# Designing a nanobody against BamD

The target is outer membrane protein assembly factor BamD from Nitrospirota.

Target sequence: MFSLCLFLLLFGCGNPEAKSKELYGTAQFEEQQRNFKHARQLYEQIVKEYPNTETAKQAETRLRELEGK

Starting nanobody: QVQLQESGGGLVQAGGSLRLSCAASGRTISDYNMGWFRKAPGKEREFVAAILRITGNTYYADSVKGRFAFSRDNAKNTVYLQMNSLKPEDTAVYYCVALRFIRGGILTEDDIDYWGQGTQVTVSS

Co-folded model of the target and the binder:
């Protein structure tokens, strides 16, 4: 039983969910520090570059919550 | 694997300065969020400072803001913590840390991938 994720890992390509989670963790940290500009930029990057991830759905929610900040 | 080696600790009088260094080997520090934690006698290990990989922004615990400065030298694969206006309450073992992922919007011990062995800073009255 060979999954596509395991195949991609063997050839060094990244896991989109893991990459988007790294960006999301950084965005949350920036948001907690009240750097809303950088937080928003990172959430937007997640949505644009990793649209088919659970993290992108979370980032869209955060972007809506950050309107007016 | 990343190996972190702190140096620059020592004994200093209150009001003085020290510069801590943390040299990394095994991997480039540009791949990690870098930070400093400290453990004082009778206290839990606490966050001191971080420099974020993706944004390059630096952040500090309230207790050290304006006195400590965190910097990164990618060419030397080394990070520095300049500690000015030192107080007796800054006395602690200082740990250099590296991590790839920050979870929950704060930086905690559970997020740390690599710890240095620590360097003692002692600030006398």
């Amino acid at each position: 039983m060979f999954s596509l994720c395991l195949f991609l890992l063997l050839f060094g390509c990244g896991n989109p969910e893991a990459k988007s989670k790294e960006l999301y963790g950084t965005a949350q940290f920036e948001e907690q520090q009240r750097n809303f500009k950088h937080a928003r930029q990172l959430y937007e990057q997640i949505v644009k570059e990793y649209p088919n991830t659970e993290t992108a759905k979370q980032a869209e929610t955060r972007l809506r919550e950050l309107e007016g900040k | 694997q990343v190996q972190l080696q702190e140096s620059g600790g020592g004994l200093v009088q209150a009001g003085g300065s020290l510069r801590l260094s943390c040299a990394a080997s095994g991997r480039t520090i540009s791949d990690y969020n870098m930070g400093w934690f400290r453990k004082a006698p009778g206290k839990e290990r606490e966050f001191v400072a971080a420099i974020l990989r993706i944004t390059g922004n630096t952040y500090y615990a309230d207790s050290v803001k304006g006195r400590f400065a965190f910097s990164r030298d990618n060419a030397k694969n080394t990070v520095y913590l300049q500690m000015n206006s030192l107080k007796p309450e800054d006395t602690a073992v200082y740990y250099c840390v590296a991590l790839r992922f920050i979870r929950g919007g704060i930086l905690t011990e559970d997020d740390i991938d690599y710890w240095g062995q620590g360097t003692q800073v002692t600030v006398s009255s």

Every structure and every verdict on binding here comes from computational prediction, and none has been measured.

## CDR2 and the surface from Glu22 to His38

What happens if Thr55 in the nanobody's CDR2 (numbered sequentially along the chain) loses its side chain through Thr55Gly? This candidate is expected to be a weaker binder than the starting design, which remains the incumbent.

The threonine rests against the target's Glu30 and hydrogen bonds to it. Glycine does neither and only grazes the target's His38, so the lost hold on Glu30 is the likely cost.

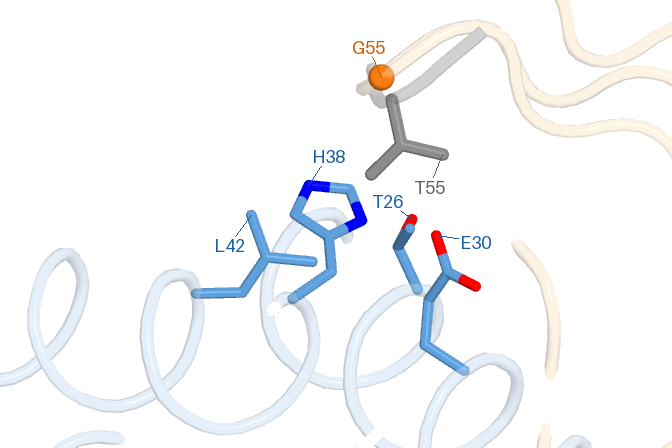
Thr55Gly beside target residues Thr26, Glu30, His38 and Leu42, with the old side chain gray, the new one orange and the target's residues blue. Each close-up shows one of several predicted models, with close polar atoms joined by dashes; the text counts only contacts that most of the models share.

How does the neighbouring mutation Ile54Val fare? It is expected to give a much weaker binder.

Isoleucine lies against the target's Glu22, Leu23 and Thr26. Valine keeps the branched shape but is one carbon smaller, and it may fall short of this patch. That is an inference, since the candidate cannot be placed reliably on BamD.

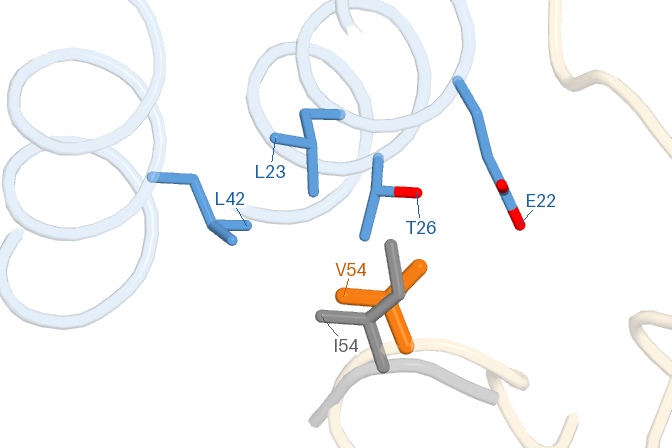
Ile54Val with target residues Glu22, Leu23, Thr26 and Leu42.

## Both loops around Phe29, Glu30 and Glu22

Does it matter where a side chain branches, as with Leu107Ile in CDR3? Here it does: the candidate is expected to be a stronger binder and becomes the incumbent.

Leucine only brushes the target's Phe29, whereas isoleucine packs against it. The two are alike in size and hydrophobicity, so a better fit to the aromatic ring is a plausible reason. Over in CDR2, Thr55 also gains contact with the target's His38.

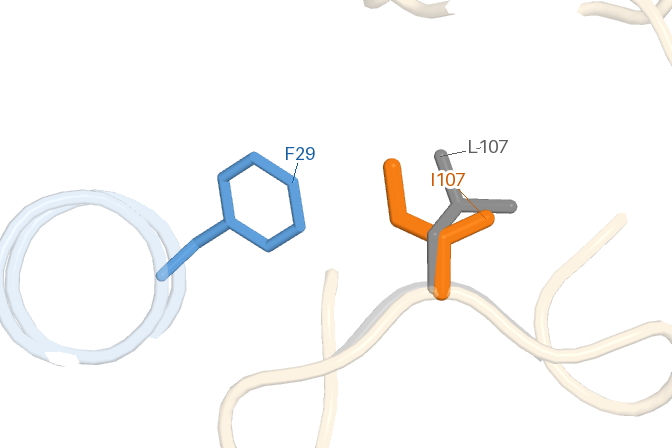
Leu107Ile next to the target's Phe29.

With Ile107 carried forward, what does Tyr59Val do in CDR2? A much weaker binder is expected, and the mutation is dropped.

The tyrosine packs against the target's Phe29, Glu30 and Gln33 and hydrogen bonds to Glu30 and Asn35. Valine has neither a broad ring nor a hydroxyl, which may contribute to the lack of any convincing model of the complex.

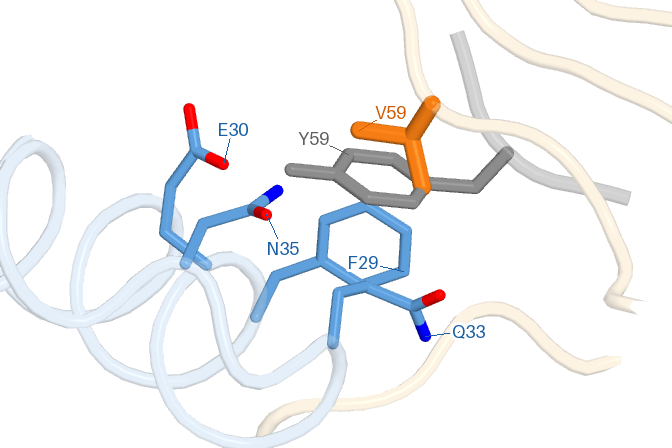
Tyr59Val among target residues Phe29, Glu30, Gln33 and Asn35.

What if adjacent CDR2 positions change together, as Ile54Met and Thr55Ile? The pair is expected to make a far weaker binder than the incumbent.

Methionine puts a flexible chain where Ile54 meets the target's Glu22, Leu23 and Thr26. Isoleucine at 55 removes the hydroxyl suited to bonding with the target's Glu30. Either could hurt, but no dependable bound structure emerges, and their effects cannot be separated.

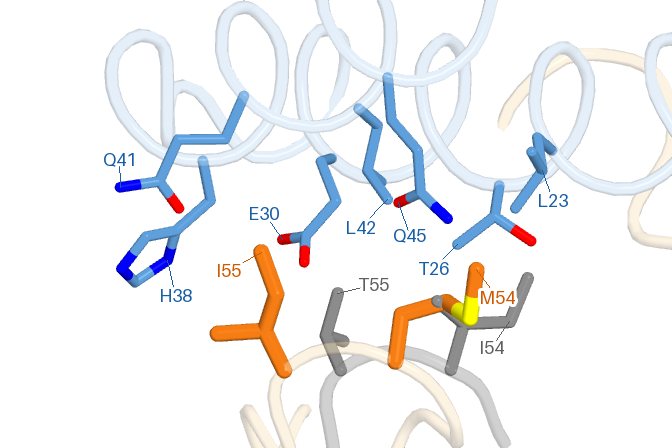
Ile54Met and Thr55Ile with nearby target residues, including Leu23, Thr26, Glu30 and His38.

What comes of trading charge for hydrophobicity in CDR3, through Arg100Leu and Arg103Leu? This candidate is expected to be a much weaker binder.

The arginines have different surroundings: Arg100 forms a salt bridge with the target's Glu22, while Arg103 sits near the like charge of the target's Lys21. Leu100 scarcely reaches Glu22, Leu103 has no lasting contact, and the nanobody's Asn57 stops packing against the target's Glu30. Losing the salt bridge probably outweighs any relief from repulsion, though the pair does not isolate it.

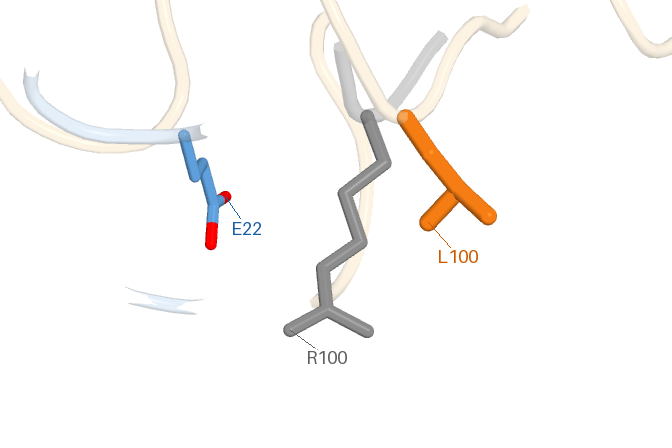
Arg100Leu beside the target's Glu22.

How does CDR3 respond to Ile102Leu with Gly105Val? The expected result is a weaker binder.

Leu102 keeps isoleucine's contact with the target's Phe29 and adds Thr26. Val105 settles against the target's Gln32, where glycine only skimmed Gln28, Phe29 and Gln32. These contacts do not explain the decline, and they show that added packing need not improve a prediction.

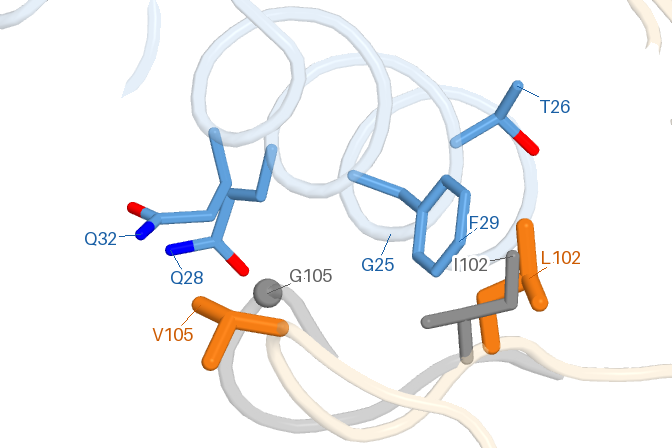
Ile102Leu and Gly105Val with target residues Gly25, Thr26, Gln28, Phe29 and Gln32.

And what of a long, flexible side chain in each loop, Leu52Met in CDR2 and Gly105Lys in CDR3? Together they are expected to yield a far weaker binder.

In the incumbent, Leu52 leans on the target's Phe29 and Glu30, and Gly105 lies lightly beside Gln28, Phe29 and Gln32. Methionine may fit less snugly, or lysine may crowd the loop. The candidate's position on BamD is too uncertain to say which.

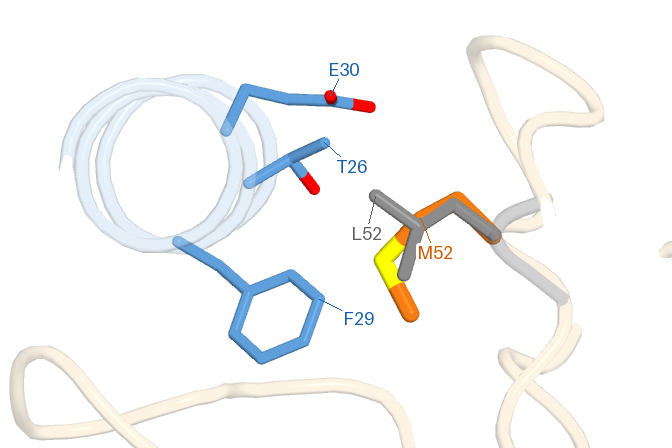
Leu52Met with target residues Thr26, Phe29 and Glu30.

## The margins of the site and Gln32

What follows from Thr58Ala in CDR2 together with Asp111Asn in CDR3? The candidate is expected to be a stronger binder, and it takes over as incumbent, with Ala58 and Asn111 joining Ile107.

Neither position touches BamD consistently, before or after, so direct contacts offer no explanation. Removing a negative charge might suit a site that includes the target's Glu22 and Glu30, or the loops might settle differently. Neither mutation can be given the credit alone.

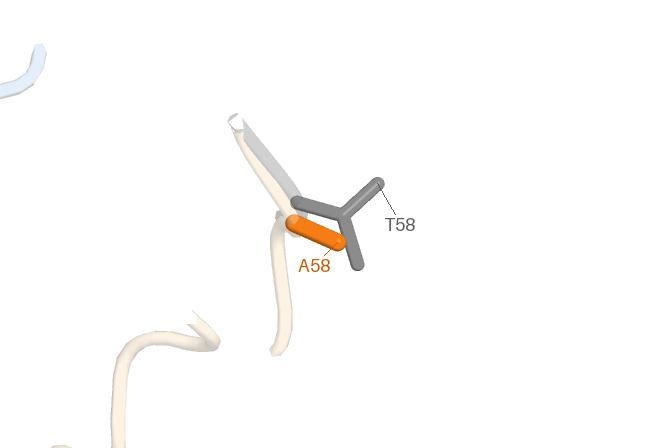
Thr58Ala, with no target residue close enough to be drawn.

Against this new incumbent, how do the CDR3 neighbours Gly105Asn and Ile106Val compare? They are expected to make a weaker binder.

Asn105 packs against the target's Gln28 and Gln32 and hydrogen bonds to Gln32, as amide side chains readily do. Position 106 only grazes the target's Phe29 with either residue. Meanwhile the nanobody's Phe101 loses its contact with the target's Lys21, so the local gain may come at the price of a shift elsewhere in the loop.

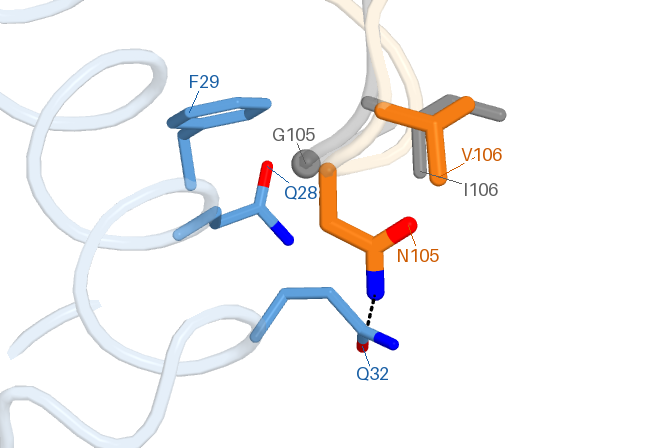
Gly105Asn and Ile106Val near target residues Gln28, Phe29 and Gln32.

## The helical face from Lys21 to Gln33

What if leucine goes into both loops, as Arg53Leu in CDR2 and Ile106Leu in CDR3? A weaker binder is expected, and the incumbent stays.

Arg53 forms a salt bridge with the target's Glu22, which Leu53 hardly touches. There are gains, as Leu106 meets the target's Gln32 and the nanobody's Arg100 packs against Glu22. However, Leu52 and Thr55 in CDR2 lose their hold on the target's Glu30, including the threonine's hydrogen bond. The new packing apparently cannot make up for a looser CDR2.

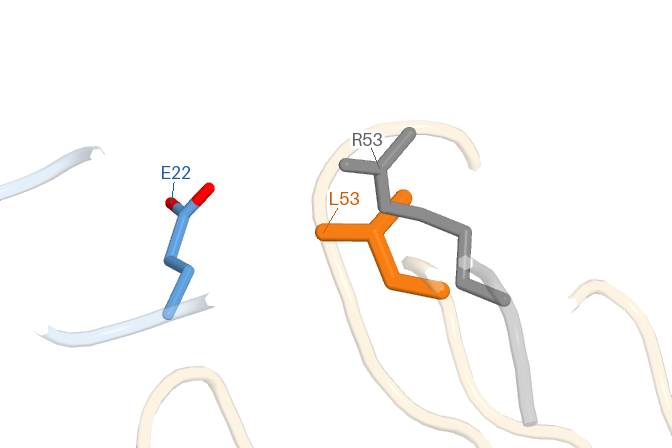
Arg53Leu next to the target's Glu22.

Where does Arg53Ile lead when paired with Ile102Tyr in CDR3? This combination is expected to be a much weaker binder.

Isoleucine cannot reproduce Arg53's salt bridge to the target's Glu22. Tyrosine brings a larger ring to the spot where Ile102 fits against the target's Gly25 and Phe29. Lost charge pairing and crowding are both plausible, but there is no trustworthy complex in which to check them.

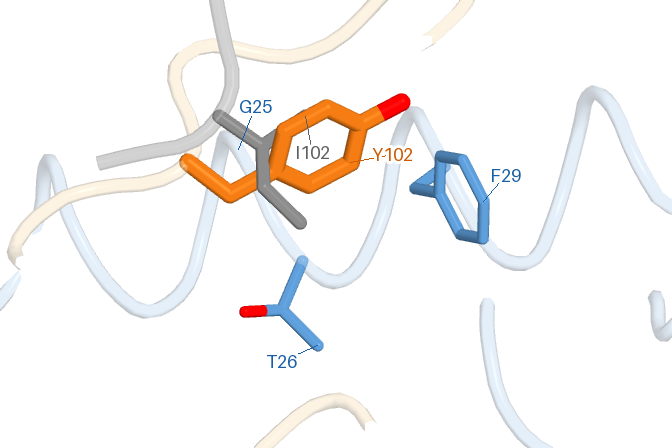
Ile102Tyr, with the variant laid onto the earlier design's pose, beside target residues Gly25, Thr26 and Phe29.

What does the single CDR3 mutation Ile107Pro do? It is expected to produce a far weaker binder.

Ile107 rests on the target's Phe29. Proline is also nonpolar, but its side chain closes back onto the backbone, limiting both its reach and the loop's shape. Either effect could explain why this candidate finds no well-defined position on BamD.

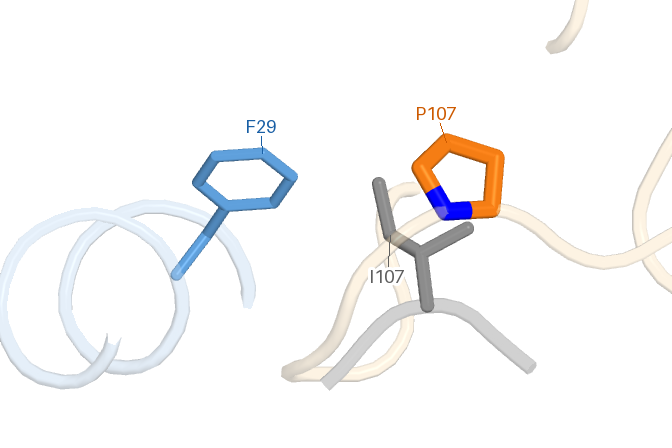
Ile107Pro beside the target's Phe29.

What if CDR2 gives up a tyrosine and CDR3 acquires one, through Tyr59Thr and Arg100Tyr? The candidate is expected to be a much weaker binder.

Threonine has a hydroxyl but is probably too short to span the target's Phe29, Glu30, Gln33 and Asn35 as Tyr59 does. Tyrosine at 100 lacks the charge for a salt bridge to the target's Glu22. With no reliable bound arrangement, the share of each mutation is unknown.

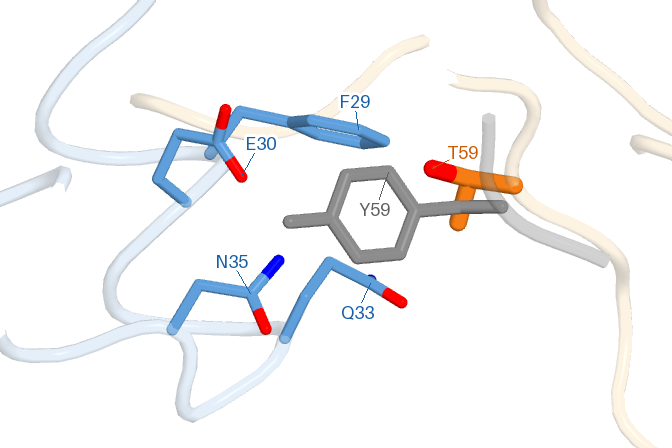
Tyr59Thr among target residues Phe29, Glu30, Gln33 and Asn35.

How much difference do Thr55Ser in CDR2 and Ile107Leu in CDR3 make? A large one: a much weaker binder is expected.

Serine keeps the hydrogen bond to the target's Glu30 but, lacking threonine's methyl group, no longer packs against it. Leu107 still lies against the target's Phe29, although it reverses a mutation favored earlier. Small losses of fit may add up, but the contacts account poorly for so large a drop.

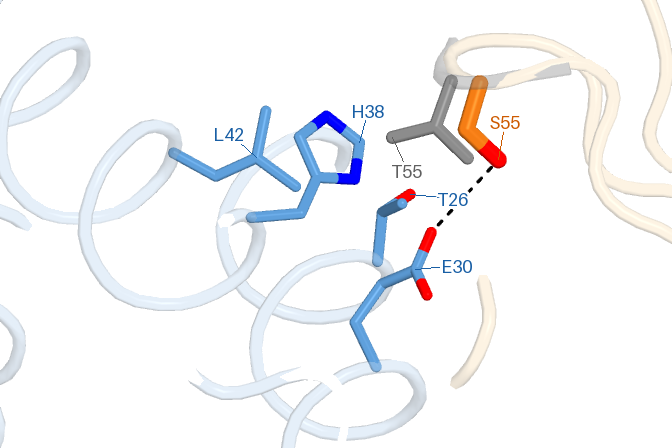
Thr55Ser with target residues Thr26, Glu30, His38 and Leu42.

Does the kind of positive side chain matter in the CDR3 mutation Arg103Lys? Apparently little: the candidate is expected to be a comparable binder, and the incumbent keeps its place.

Arg103 lies close to the target's positively charged Lys21, whereas Lys103 makes no persistent contact with BamD. Ending that close approach brings no clear benefit, which suggests that any repulsion there is minor.

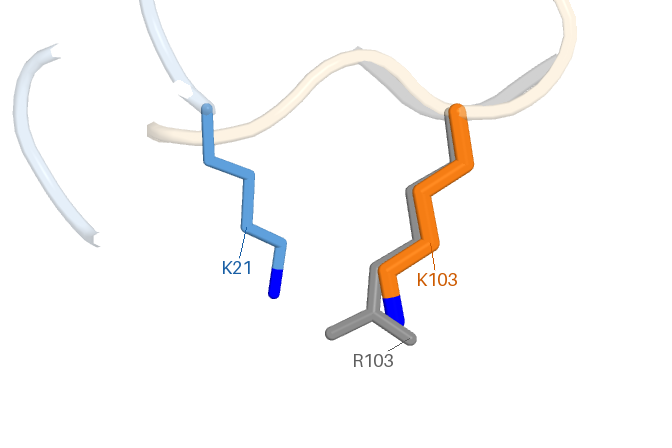
Arg103Lys near the target's Lys21.

What about Thr55His in CDR2 alongside Gly105Asn in CDR3? The expectation is a far weaker binder.

Histidine can form hydrogen bonds, but its ring may not fit where the compact threonine meets the target's Glu30. Asn105 adds bulk near the target's Gln28 and Gln32. This candidate cannot be placed with confidence, whereas the earlier one carrying Asn105 could, so suspicion falls on histidine without proof.

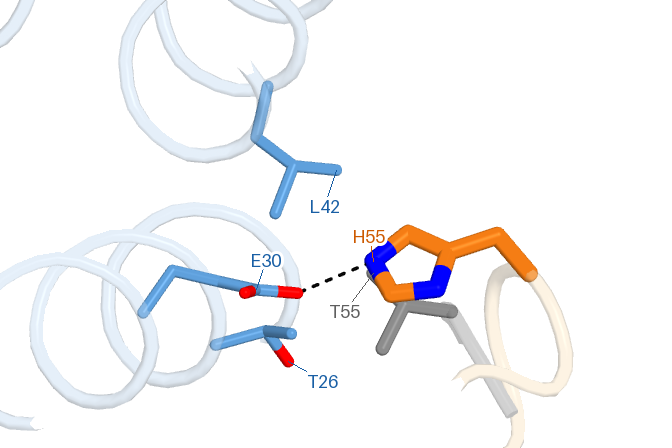
Thr55His with target residues Thr26, Glu30 and Leu42.

And if Gly105Asn is paired with Tyr59Gly in CDR2? That candidate is expected to be a weaker binder.

Gly59 loses tyrosine's hydrogen bonds and only skims the target's Phe29 and Gln33. Other nanobody residues move in: Phe47 packs against Phe29, the Tyr60 backbone hydrogen bonds to Gln33, and Asn105 meets Gln28 and Gln32. In CDR3, though, Arg100 loses its salt bridge to the target's Glu22 and Phe101 leaves Lys21. The replacement contacts may explain why the decline is milder than in candidates with valine or threonine at 59.

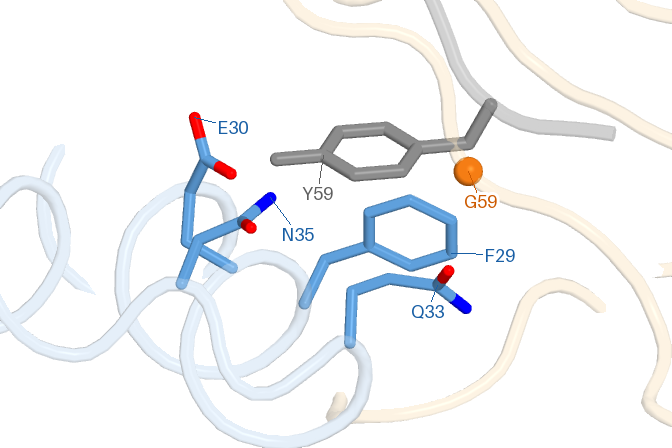
Tyr59Gly among target residues Phe29, Glu30, Gln33 and Asn35.

What does CDR3 make of an added hydroxyl and a trimmed side chain, Phe101Tyr with Ile107Val? The result is expected to be a weaker binder, so neither is kept.

Phe101 lies along the target's Lys21 and Glu22, while Tyr101 retains only Glu22. Val107 still meets the target's Phe29, but the nanobody's Ile102 loses contact with the target's Gly25. The loop seems to sit less closely on the helix, and either mutation could be responsible.

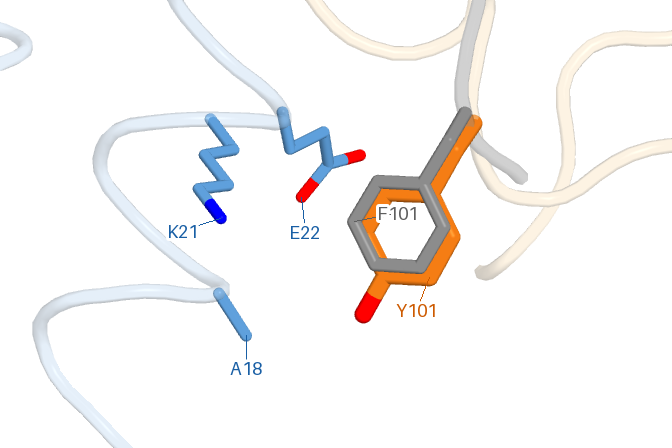
Phe101Tyr with target residues Ala18, Lys21 and Glu22.

## The whole interface

The best design overall carries Thr58Ala, Leu107Ile and Asp111Asn. It is expected to be a much stronger binder than the starting nanobody, and its interface is predicted with moderate confidence.

Final nanobody: QVQLQESGGGLVQAGGSLRLSCAASGRTISDYNMGWFRKAPGKEREFVAAILRITGNAYYADSVKGRFAFSRDNAKNTVYLQMNSLKPEDTAVYYCVALRFIRGGIITEDNIDYWGQGTQVTVSS

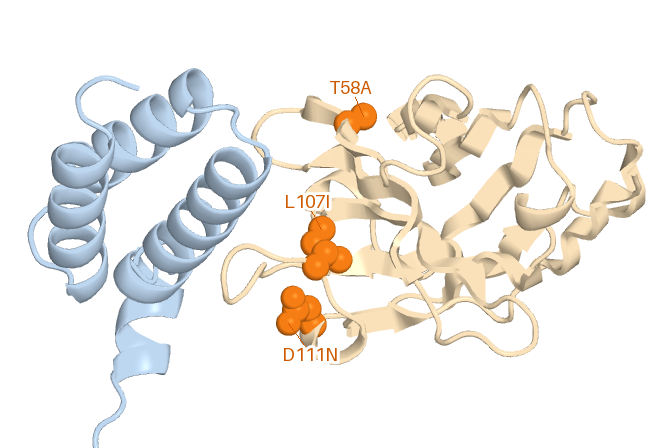
The final complex, with BamD pale blue, the nanobody pale orange and the side chains that differ from the start as orange spheres.

So what does BamD want from a binder? The predictions favor closely fitted nonpolar side chains along its helical face. The nanobody's Leu52, Ile102 and Ile107 gather around the target's Phe29, Ile54 covers the target's Glu22, Leu23 and Thr26, and Phe101 lies along its Lys21 and Glu22. They also favor partners for the target's acidic residues: arginines at 53 and 100 for Glu22, and the hydrogen bonding side chains of Thr55, Asn57 and Tyr59 for Glu30. The evidence is most direct for isoleucine at 54 and 107, threonine at 55 and tyrosine at 59, where single mutations isolate the effect. Ala58 and Asn111 are favored as a pair, for reasons the contacts leave open.

The predictions argue against shrinking the side chains at 54, 55 or 59, or placing proline at 107. On the evidence of paired mutations only, they also disfavor removing the charges that face the target's Glu22 and replacing the nanobody's Gly105. At this site, a new contact appears to be worth little if it unsettles those already in place.